Designing a minibinder for a Marinimicrobia glutaredoxin domain

The target is a glutaredoxin domain-containing protein from Candidatus Marinimicrobia, and the sequence used here may be just one domain of it.

Target sequence: MKHLEIYTAEWCAVCLALKKMLEHEKIPYTEIDVTKKDNYKEFLYEKTGYWGTPGIVLDDKPLRGGFPELARLIHQGYFREKKED

The binder is a helical protein of 94 residues.

Starting sequence: EEEEEEEDFDIEGLDPEEYNRVIFRLLKRLFKDAKDDPEAARRIIRIIRKIIRVMKRKVRRNPDPSSDDREFVDDLAAAVEYLINLALDKLDRD

Backbone model:
């Protein structure tokens, strides 16, 4: 089972798209809201290599390529177990 | 060659976080208006795509090696197009 964590903020447009995509594709994920963290940029950089939201961590490893890469993985069936197509 | 500049023309002065906030607000309006006002939805889509085009041009003309602005703009463009397609798909359901 794949474990997906996303680090989000309330006003983040890419975060909105990420959540809608994951929910539309029915992929479970853990959301970590960093809106009220004082040093969220440094925190995200250490966790993801990215200075801003969203931060994407797949199986405890930061996902390089962000939203487009996650979308690509989904379309390639990375999260499917026994789906036809 | 054409100048269909609207009230949002000062967008070139924005930093990446400000671009994100403007686009976030427009996307929220898109999902609110898409079902009840398709003309407003199409207008919002054009504005969002114009903003993305401006952002891409700005990053291209002013590269900053200490920033990840290029990746931010690419991420935002992909995310925006996904959401636009979702919004248009909901219009087709009805």
């Amino acid at each position: 089972m794949k474990h997906l964590e996303i680090y989000t903020a309330e006003w983040c447009a890419v975060c909105l798209a990420l959540k809608k995509m994951l929910e539309h594709e029915k992929i479970p994920y853990t959301e970590i809201d960093v809106t009220k963290k004082d040093n969220y940029k440094e925190f995200l950089y250490e966790k993801t290599g990215y200075w801003g939201t969203p931060g994407i961590v797949l199986d405890d490893k930061p996902l390089r390529g962000g939203f487009p890469e996650l979308a690509r993985l989904i379309h390639q069936g990375y999260f499917r177990e026994k789906k036809e197509d | 060659e054409e100048e269909e500049e609207e009230e949002d023309f000062d967008i070139e002065g924005l930093d990446p976080e400000e671009y994100n906030r403007v686009i976030f607000r427009l996307l929220k309006r898109l999902f609110k208006d898409a079902k009840d006002d398709p003309e407003a939805a199409r207008r919002i889509i054009r504005i969002i795509r114009k903003i993305i085009r401006v952002m891409k041009r700005k990053v291209r003309r002013n590269p900053d090696p200490s920033s990840d602005d290029r990746e931010f703009v690419d991420d935002l463009a992909a995310a925006v197009e996904y959401l636009i397609n979702l919004a248009l798909d909901k219009l087709d359901r009805d």

The site on the target comprises helical residues A13, V14, L16, A17, K20, M21, H24, E25, K41, F67 and P68, and loop residues E10, W11, C12, Y50, W51, R64, G65 and G66. The starting binder meets it with helix 2 (N20, F24, F31) and helix 4 (L76, A78, A79, Y82, L83, L86). All structures and outcomes here are computed predictions, with no binding measured. Each variant is built on the best design so far and compared with it.

1. F24M/D68L/L83F is predicted to destabilize the complex. Binder M24 reaches the same target residues as the phenylalanine (W11, C12, A13 and L16), while L68 gives up a faint contact with target W51. Binder F83 keeps target A17 and K20 but loses L16. New contacts from binder I23 to target A13 and from binder K28 to target L16 evidently do not compensate. No single change can be blamed, and the starting design stays.

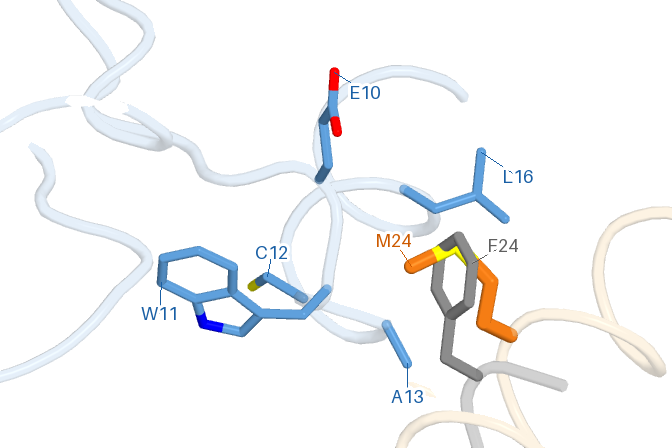
F24M beside target E10, W11, C12, A13 and L16, with the old side chain in gray, the new one in orange and target residues in blue. Each close-up shows one of several predicted models, with close polar atoms joined by dashes; a bond that most other predictions lack is treated as absent in the text.

2. With F31L/I45A, the prediction is a more stable complex. Binder position 31, in helix 2, switches from target K20 to L16, a leucine pairing that plausibly suits this nonpolar patch. Position 45, in helix 3, has no lasting target contact as either residue, though it could act through the binder's fold. Both changes are carried forward.

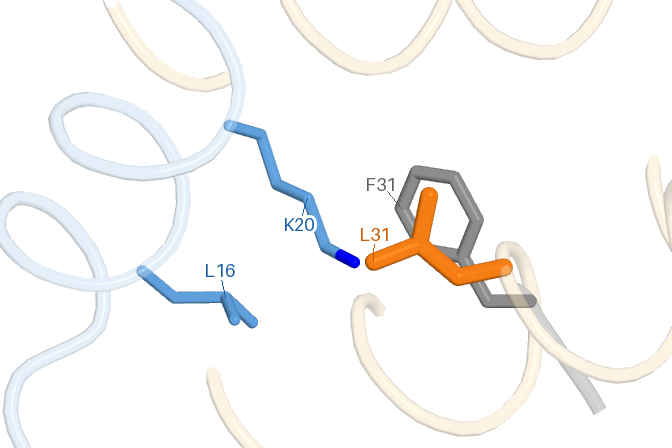
F31L with target L16 and K20.

3. F24H/D74R is predicted to stabilize the complex. Binder H24 keeps the contacts with target W11, C12, A13 and L16 and adds a hydrogen bond to the backbone of E10. Histidine offers a flat ring with polar nitrogens, which may suit a loop with exposed backbone. Binder R74 brushes target G65 and P68, where the aspartate brushed only P68, and binder N20 gains contact with target C12. The hydrogen bond is a likely contributor but is not tested alone. Both changes are kept.

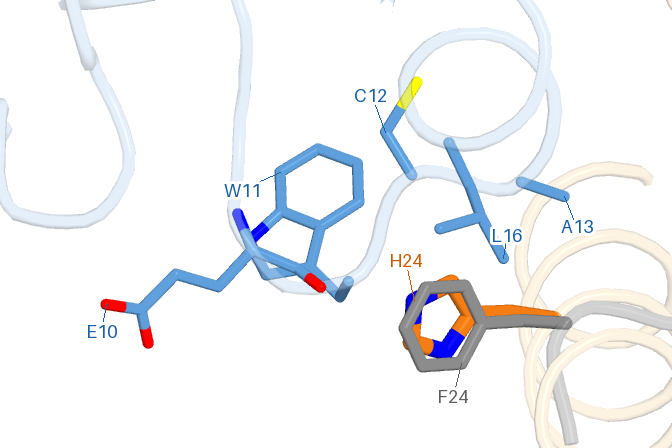
F24H with target E10, W11, C12, A13 and L16.

4. V22L/K32E leaves predicted stability about the same. Neither of these helix 2 positions holds a contact with the target before or after, which may be why even a charge reversal is tolerated. The changes are not kept.

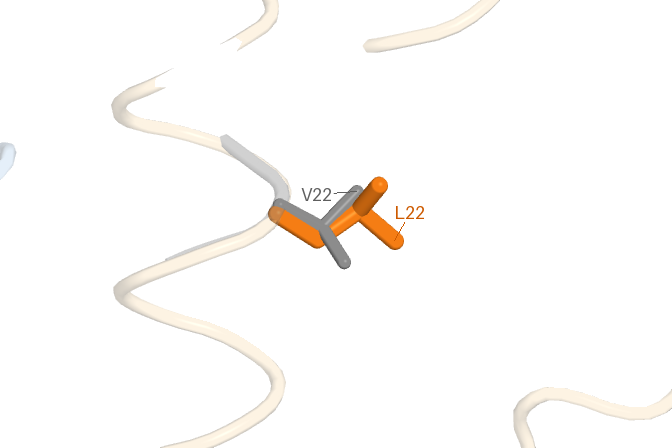
V22L, with no target residue close enough to be drawn.

5. The model predicts that A78W/L83Y destabilizes the complex. Binder A78 lies against target F67 and P68, whereas tryptophan keeps only P68. Binder Y83 loses target L16, as does binder L31, although binder Y82 gains a hydrogen bond to target E25. The large rings may keep helix 4 from settling closely, and the variant is dropped.

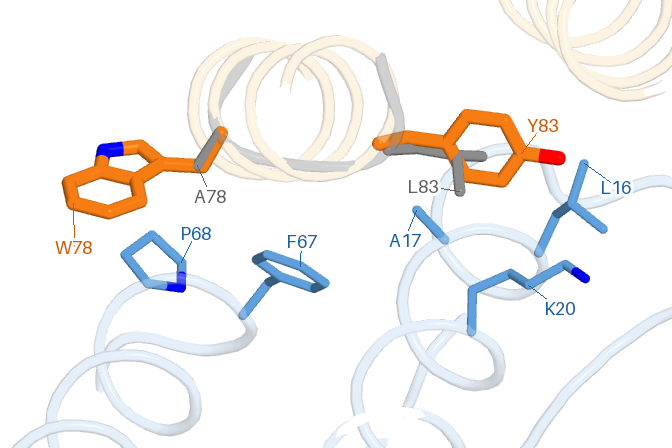
L83Y and A78W with target L16, A17, K20, F67 and P68.

6. L31V/L76Y/L86I is predicted to destabilize the complex strongly. The shorter V31 no longer reaches target L16, while binder Y76 and I86 keep their partners, target V14 and H24. Elsewhere, binder N20, I23 and A78 lose target C12, A13 and F67, respectively, despite a new hydrogen bond from binder Y82 to target E25. Losses on both helices suggest a shifted fit, and none of the changes is kept.

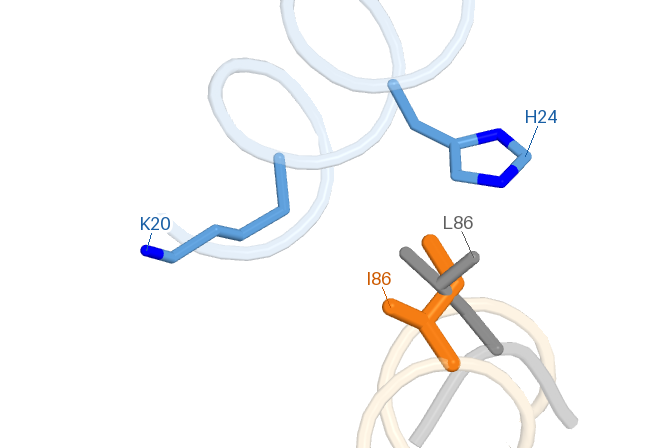
L86I with target K20 and H24.

7. For K32E/L83I, predicted stability is essentially unchanged. Binder position 32 still makes no lasting target contact. I83 holds target A17 and K20 but not L16, and binder N20 loses target C12. Losing L16 at position 83 is therefore not necessarily costly, so the poorer results with aromatic residues there may reflect their bulk or the accompanying changes. The best design so far stands.

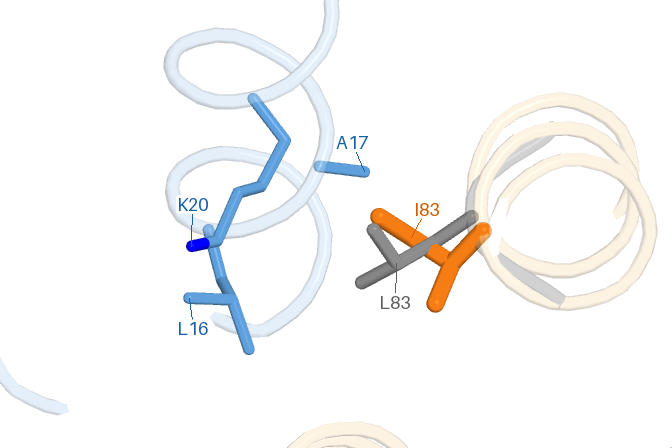
L83I with target L16, A17 and K20.

8. A large predicted destabilization follows from E17I/A79L. The model can no longer place the binder reliably, so the new contacts are unknown. Beforehand, binder E17 forms a salt bridge with target K41, and binder A79 sits against target V14 and F67. Isoleucine cannot form that bridge, and leucine may be too large for the alanine's space. Either could be responsible, and both are discarded.

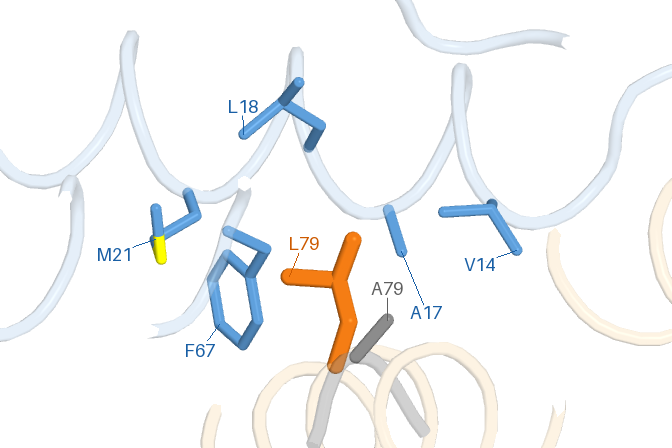
A79L with target V14, A17, L18, M21 and F67.

9. N20I/D94T is predicted to destabilize the complex severely. Binder N20 hydrogen-bonds to the backbone of target W11 and A13 and touches W11 and C12. Isoleucine has no polar side-chain group and keeps none of these contacts. Binder I23 also loses target A13, and binder H24 loses target C12. Terminal position 94 has no lasting target contact either way, so N20I is the likelier cause. Neither change is kept.

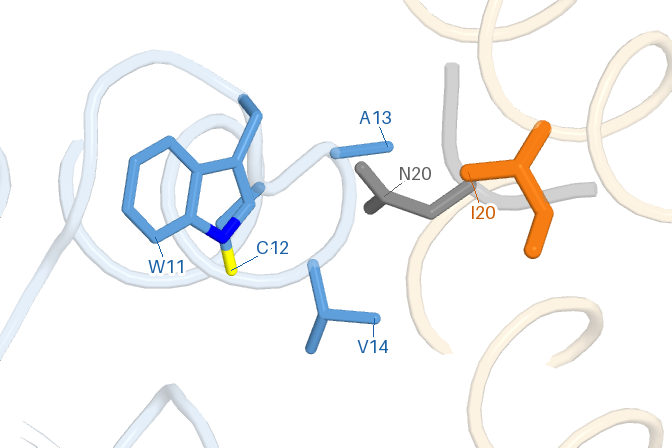
N20I with target W11, C12, A13 and V14.

10. D68L/D94L has no clear effect on predicted stability. Binder D68 only grazes target Y50 and W51, and leucine loses even that. Position 94 stays out of contact, and binder N20 loses target C12. These contacts appear dispensable, which suggests that D68L was not the main problem in variant 1. The changes are set aside.

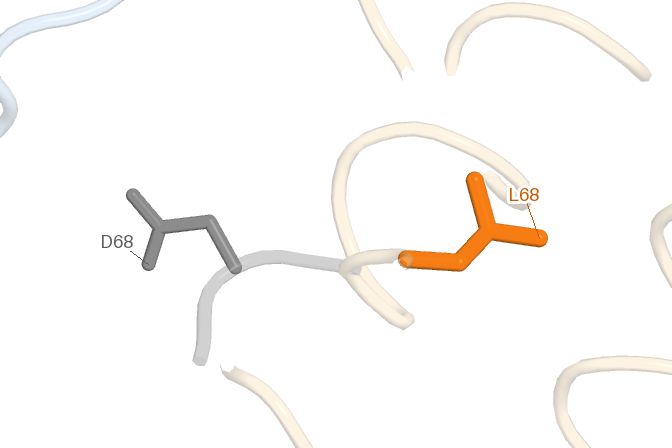
D68L, with the old binder laid onto the new pose and no target residue close enough to be drawn.

11. L76V/A79E/D94N is predicted to destabilize the complex greatly, and no dependable binding arrangement emerges. In the best design so far, binder L76 and A79 both touch target V14, A79 also touches F67, and D94 has no lasting contact. Valine shortens one nonpolar side chain, and glutamate would bring bulk and charge to a nonpolar surface. As in variant 8, enlarging position 79 is a suspect. The variant is dropped.

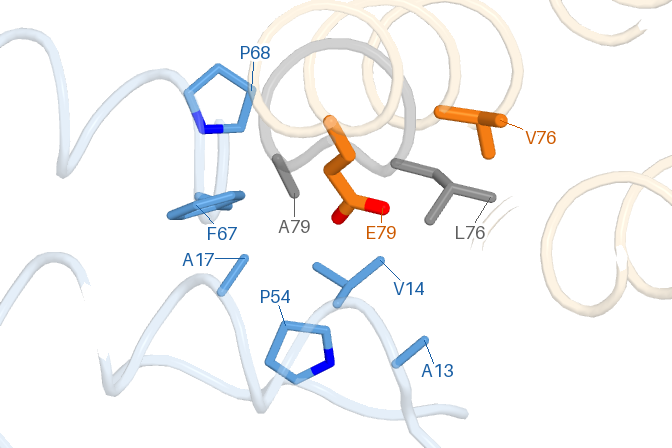
A79E and L76V with target A13, V14, A17, P54, F67 and P68.

12. N20Y/E71I makes the predicted complex less stable. Binder Y20 touches target W11, C12 and A13 and hydrogen-bonds to the backbone of A13 and V14, in place of the asparagine's bonds to W11 and A13. Binder I71 rests against target Y50, which the glutamate only grazed. The contacts do not readily explain the result, though asparagine may fit the loop's geometry better. Neither change is kept.

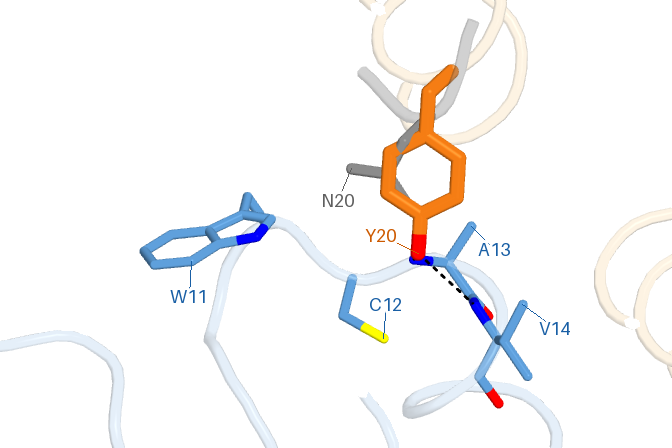
N20Y with target W11, C12, A13 and V14.

13. E1S/E5A/V73A is predicted to stabilize the complex. These binder positions, at the N-terminus, in helix 1 and in helix 4, have no lasting target contact before or after. The only difference at the interface is that binder N20 loses target C12, so contacts do not explain the gain. An effect on the binder's own fold or charge is possible. All three changes are carried forward.

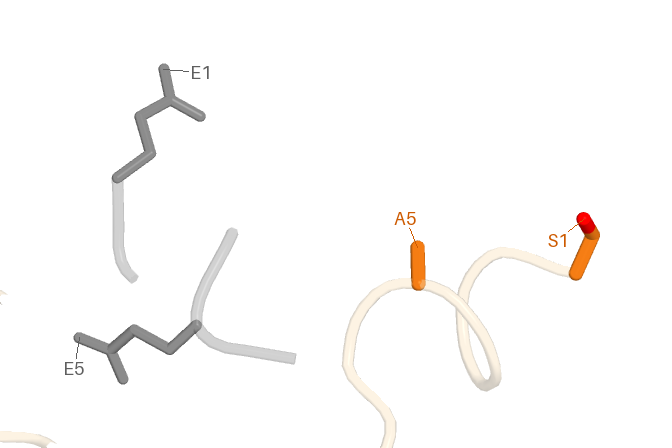
E1S and E5A, with the old binder laid onto the new pose and no target residue close enough to be drawn.

14. With L30A/L83I, the model predicts a destabilized complex. Binder I83 again keeps target A17 and K20 and loses L16, while position 30 has no lasting target contact. Because L83I was tolerated in variant 7, L30A may be removing internal support for helix 2, although the two backgrounds differ. The best design so far is retained.

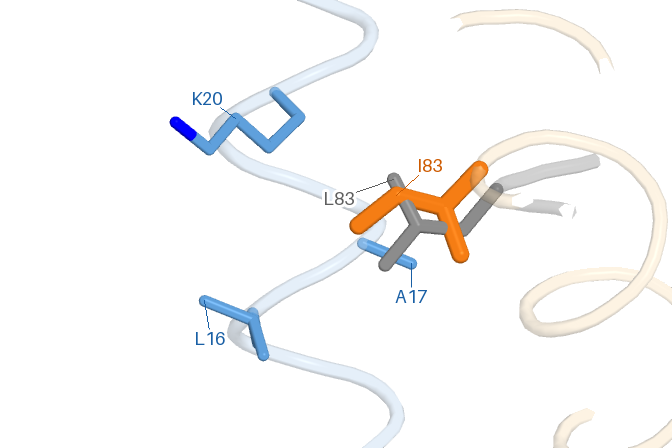
L83I with target L16, A17 and K20.

15. L31Y/D75E is predicted to destabilize the complex. Binder Y31 trades target L16 for K20, the partner of the original phenylalanine. Binder D75 lightly touches target V14, Y50 and G65 through P68, whereas E75 presses against V14, F67 and P68 and hydrogen-bonds to the F67 backbone. Binder R74 loses target P68. The result fits a preference for leucine at 31, but the glutamate could also contribute. Both changes are dropped.

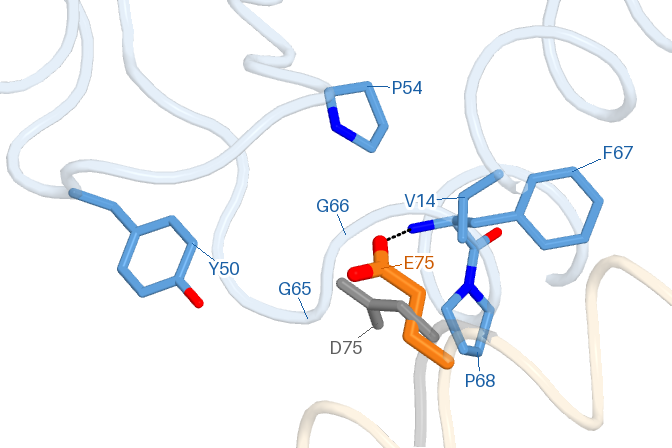
D75E with target V14, Y50, P54, G65, G66, F67 and P68.

16. N20Q/A79M is predicted to destabilize the complex sharply, leaving the binder without a credible placement. Glutamine keeps the amide of binder N20 but lengthens its reach, which may spoil the hydrogen bonds to the backbone of target W11 and A13. Methionine adds bulk where binder A79 meets target V14 and F67. The effects cannot be separated, and neither change is kept.

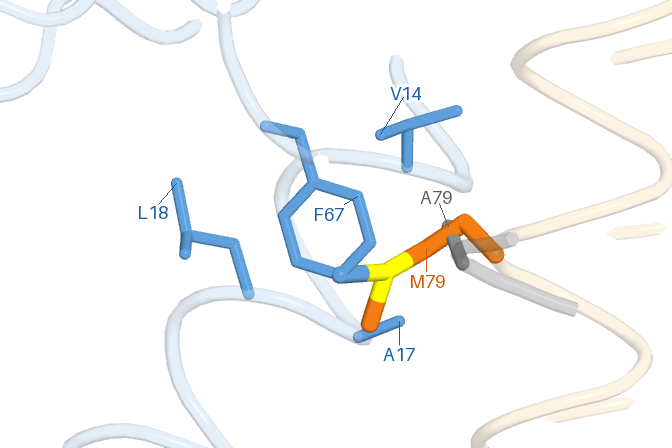
A79M with target V14, A17, L18 and F67.

The best design overall is variant 13, which differs from the start by E1S/E5A/F24H/F31L/I45A/V73A/D74R. Its complex is predicted to be far more stable than the starting one, and its interface is modelled with confidence.

Final sequence: SEEEAEEDFDIEGLDPEEYNRVIHRLLKRLLKDAKDDPEAARRIARIIRKIIRVMKRKVRRNPDPSSDDREFARDLAAAVEYLINLALDKLDRD

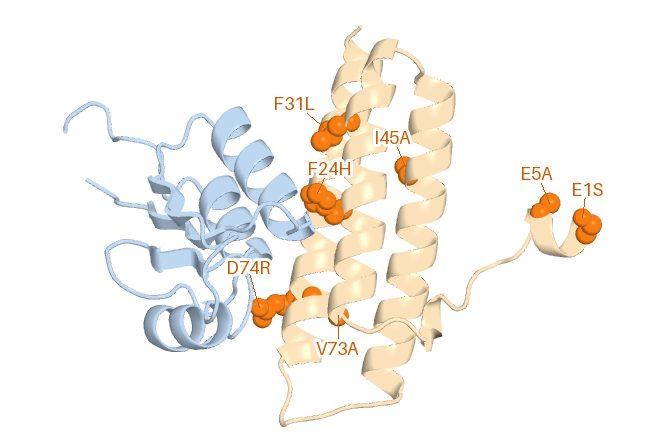
The whole final complex, with the target in pale blue, the binder in pale orange and side chains that differ from the start as orange spheres.

The predictions favor a binder that pairs polar contacts at the target's E10 to A13 stretch with close nonpolar contacts on the neighboring helices. These preferences are inferred from changes made in combination. In binder helix 2, they point to asparagine at 20 and histidine at 24 for hydrogen bonds to the target backbone, and to leucine at 31 against target L16. Binder I23 adds contact with target A13.

In binder helix 4, the predictions favor alanine at 79 against target V14 and F67, and alanine at 78 against F67 and P68. Leucine suits 76, beside target V14, and 83, across target L16, A17 and K20, although isoleucine at 83 is tolerated in one background. Binder Y82 covers target M21 and F67, and L86 meets target H24. At the rim, binder D68 and E71 touch target Y50, and R74 touches G65 and P68.

The predictions argue most strongly against enlarging binder A79 or replacing N20, since every variant that does either fares worse. They also discourage aromatic residues at 31, 76, 78 and 83, and shortening L30 or L31. Added contacts do not guarantee a better predicted complex, and positions outside the interface can still matter.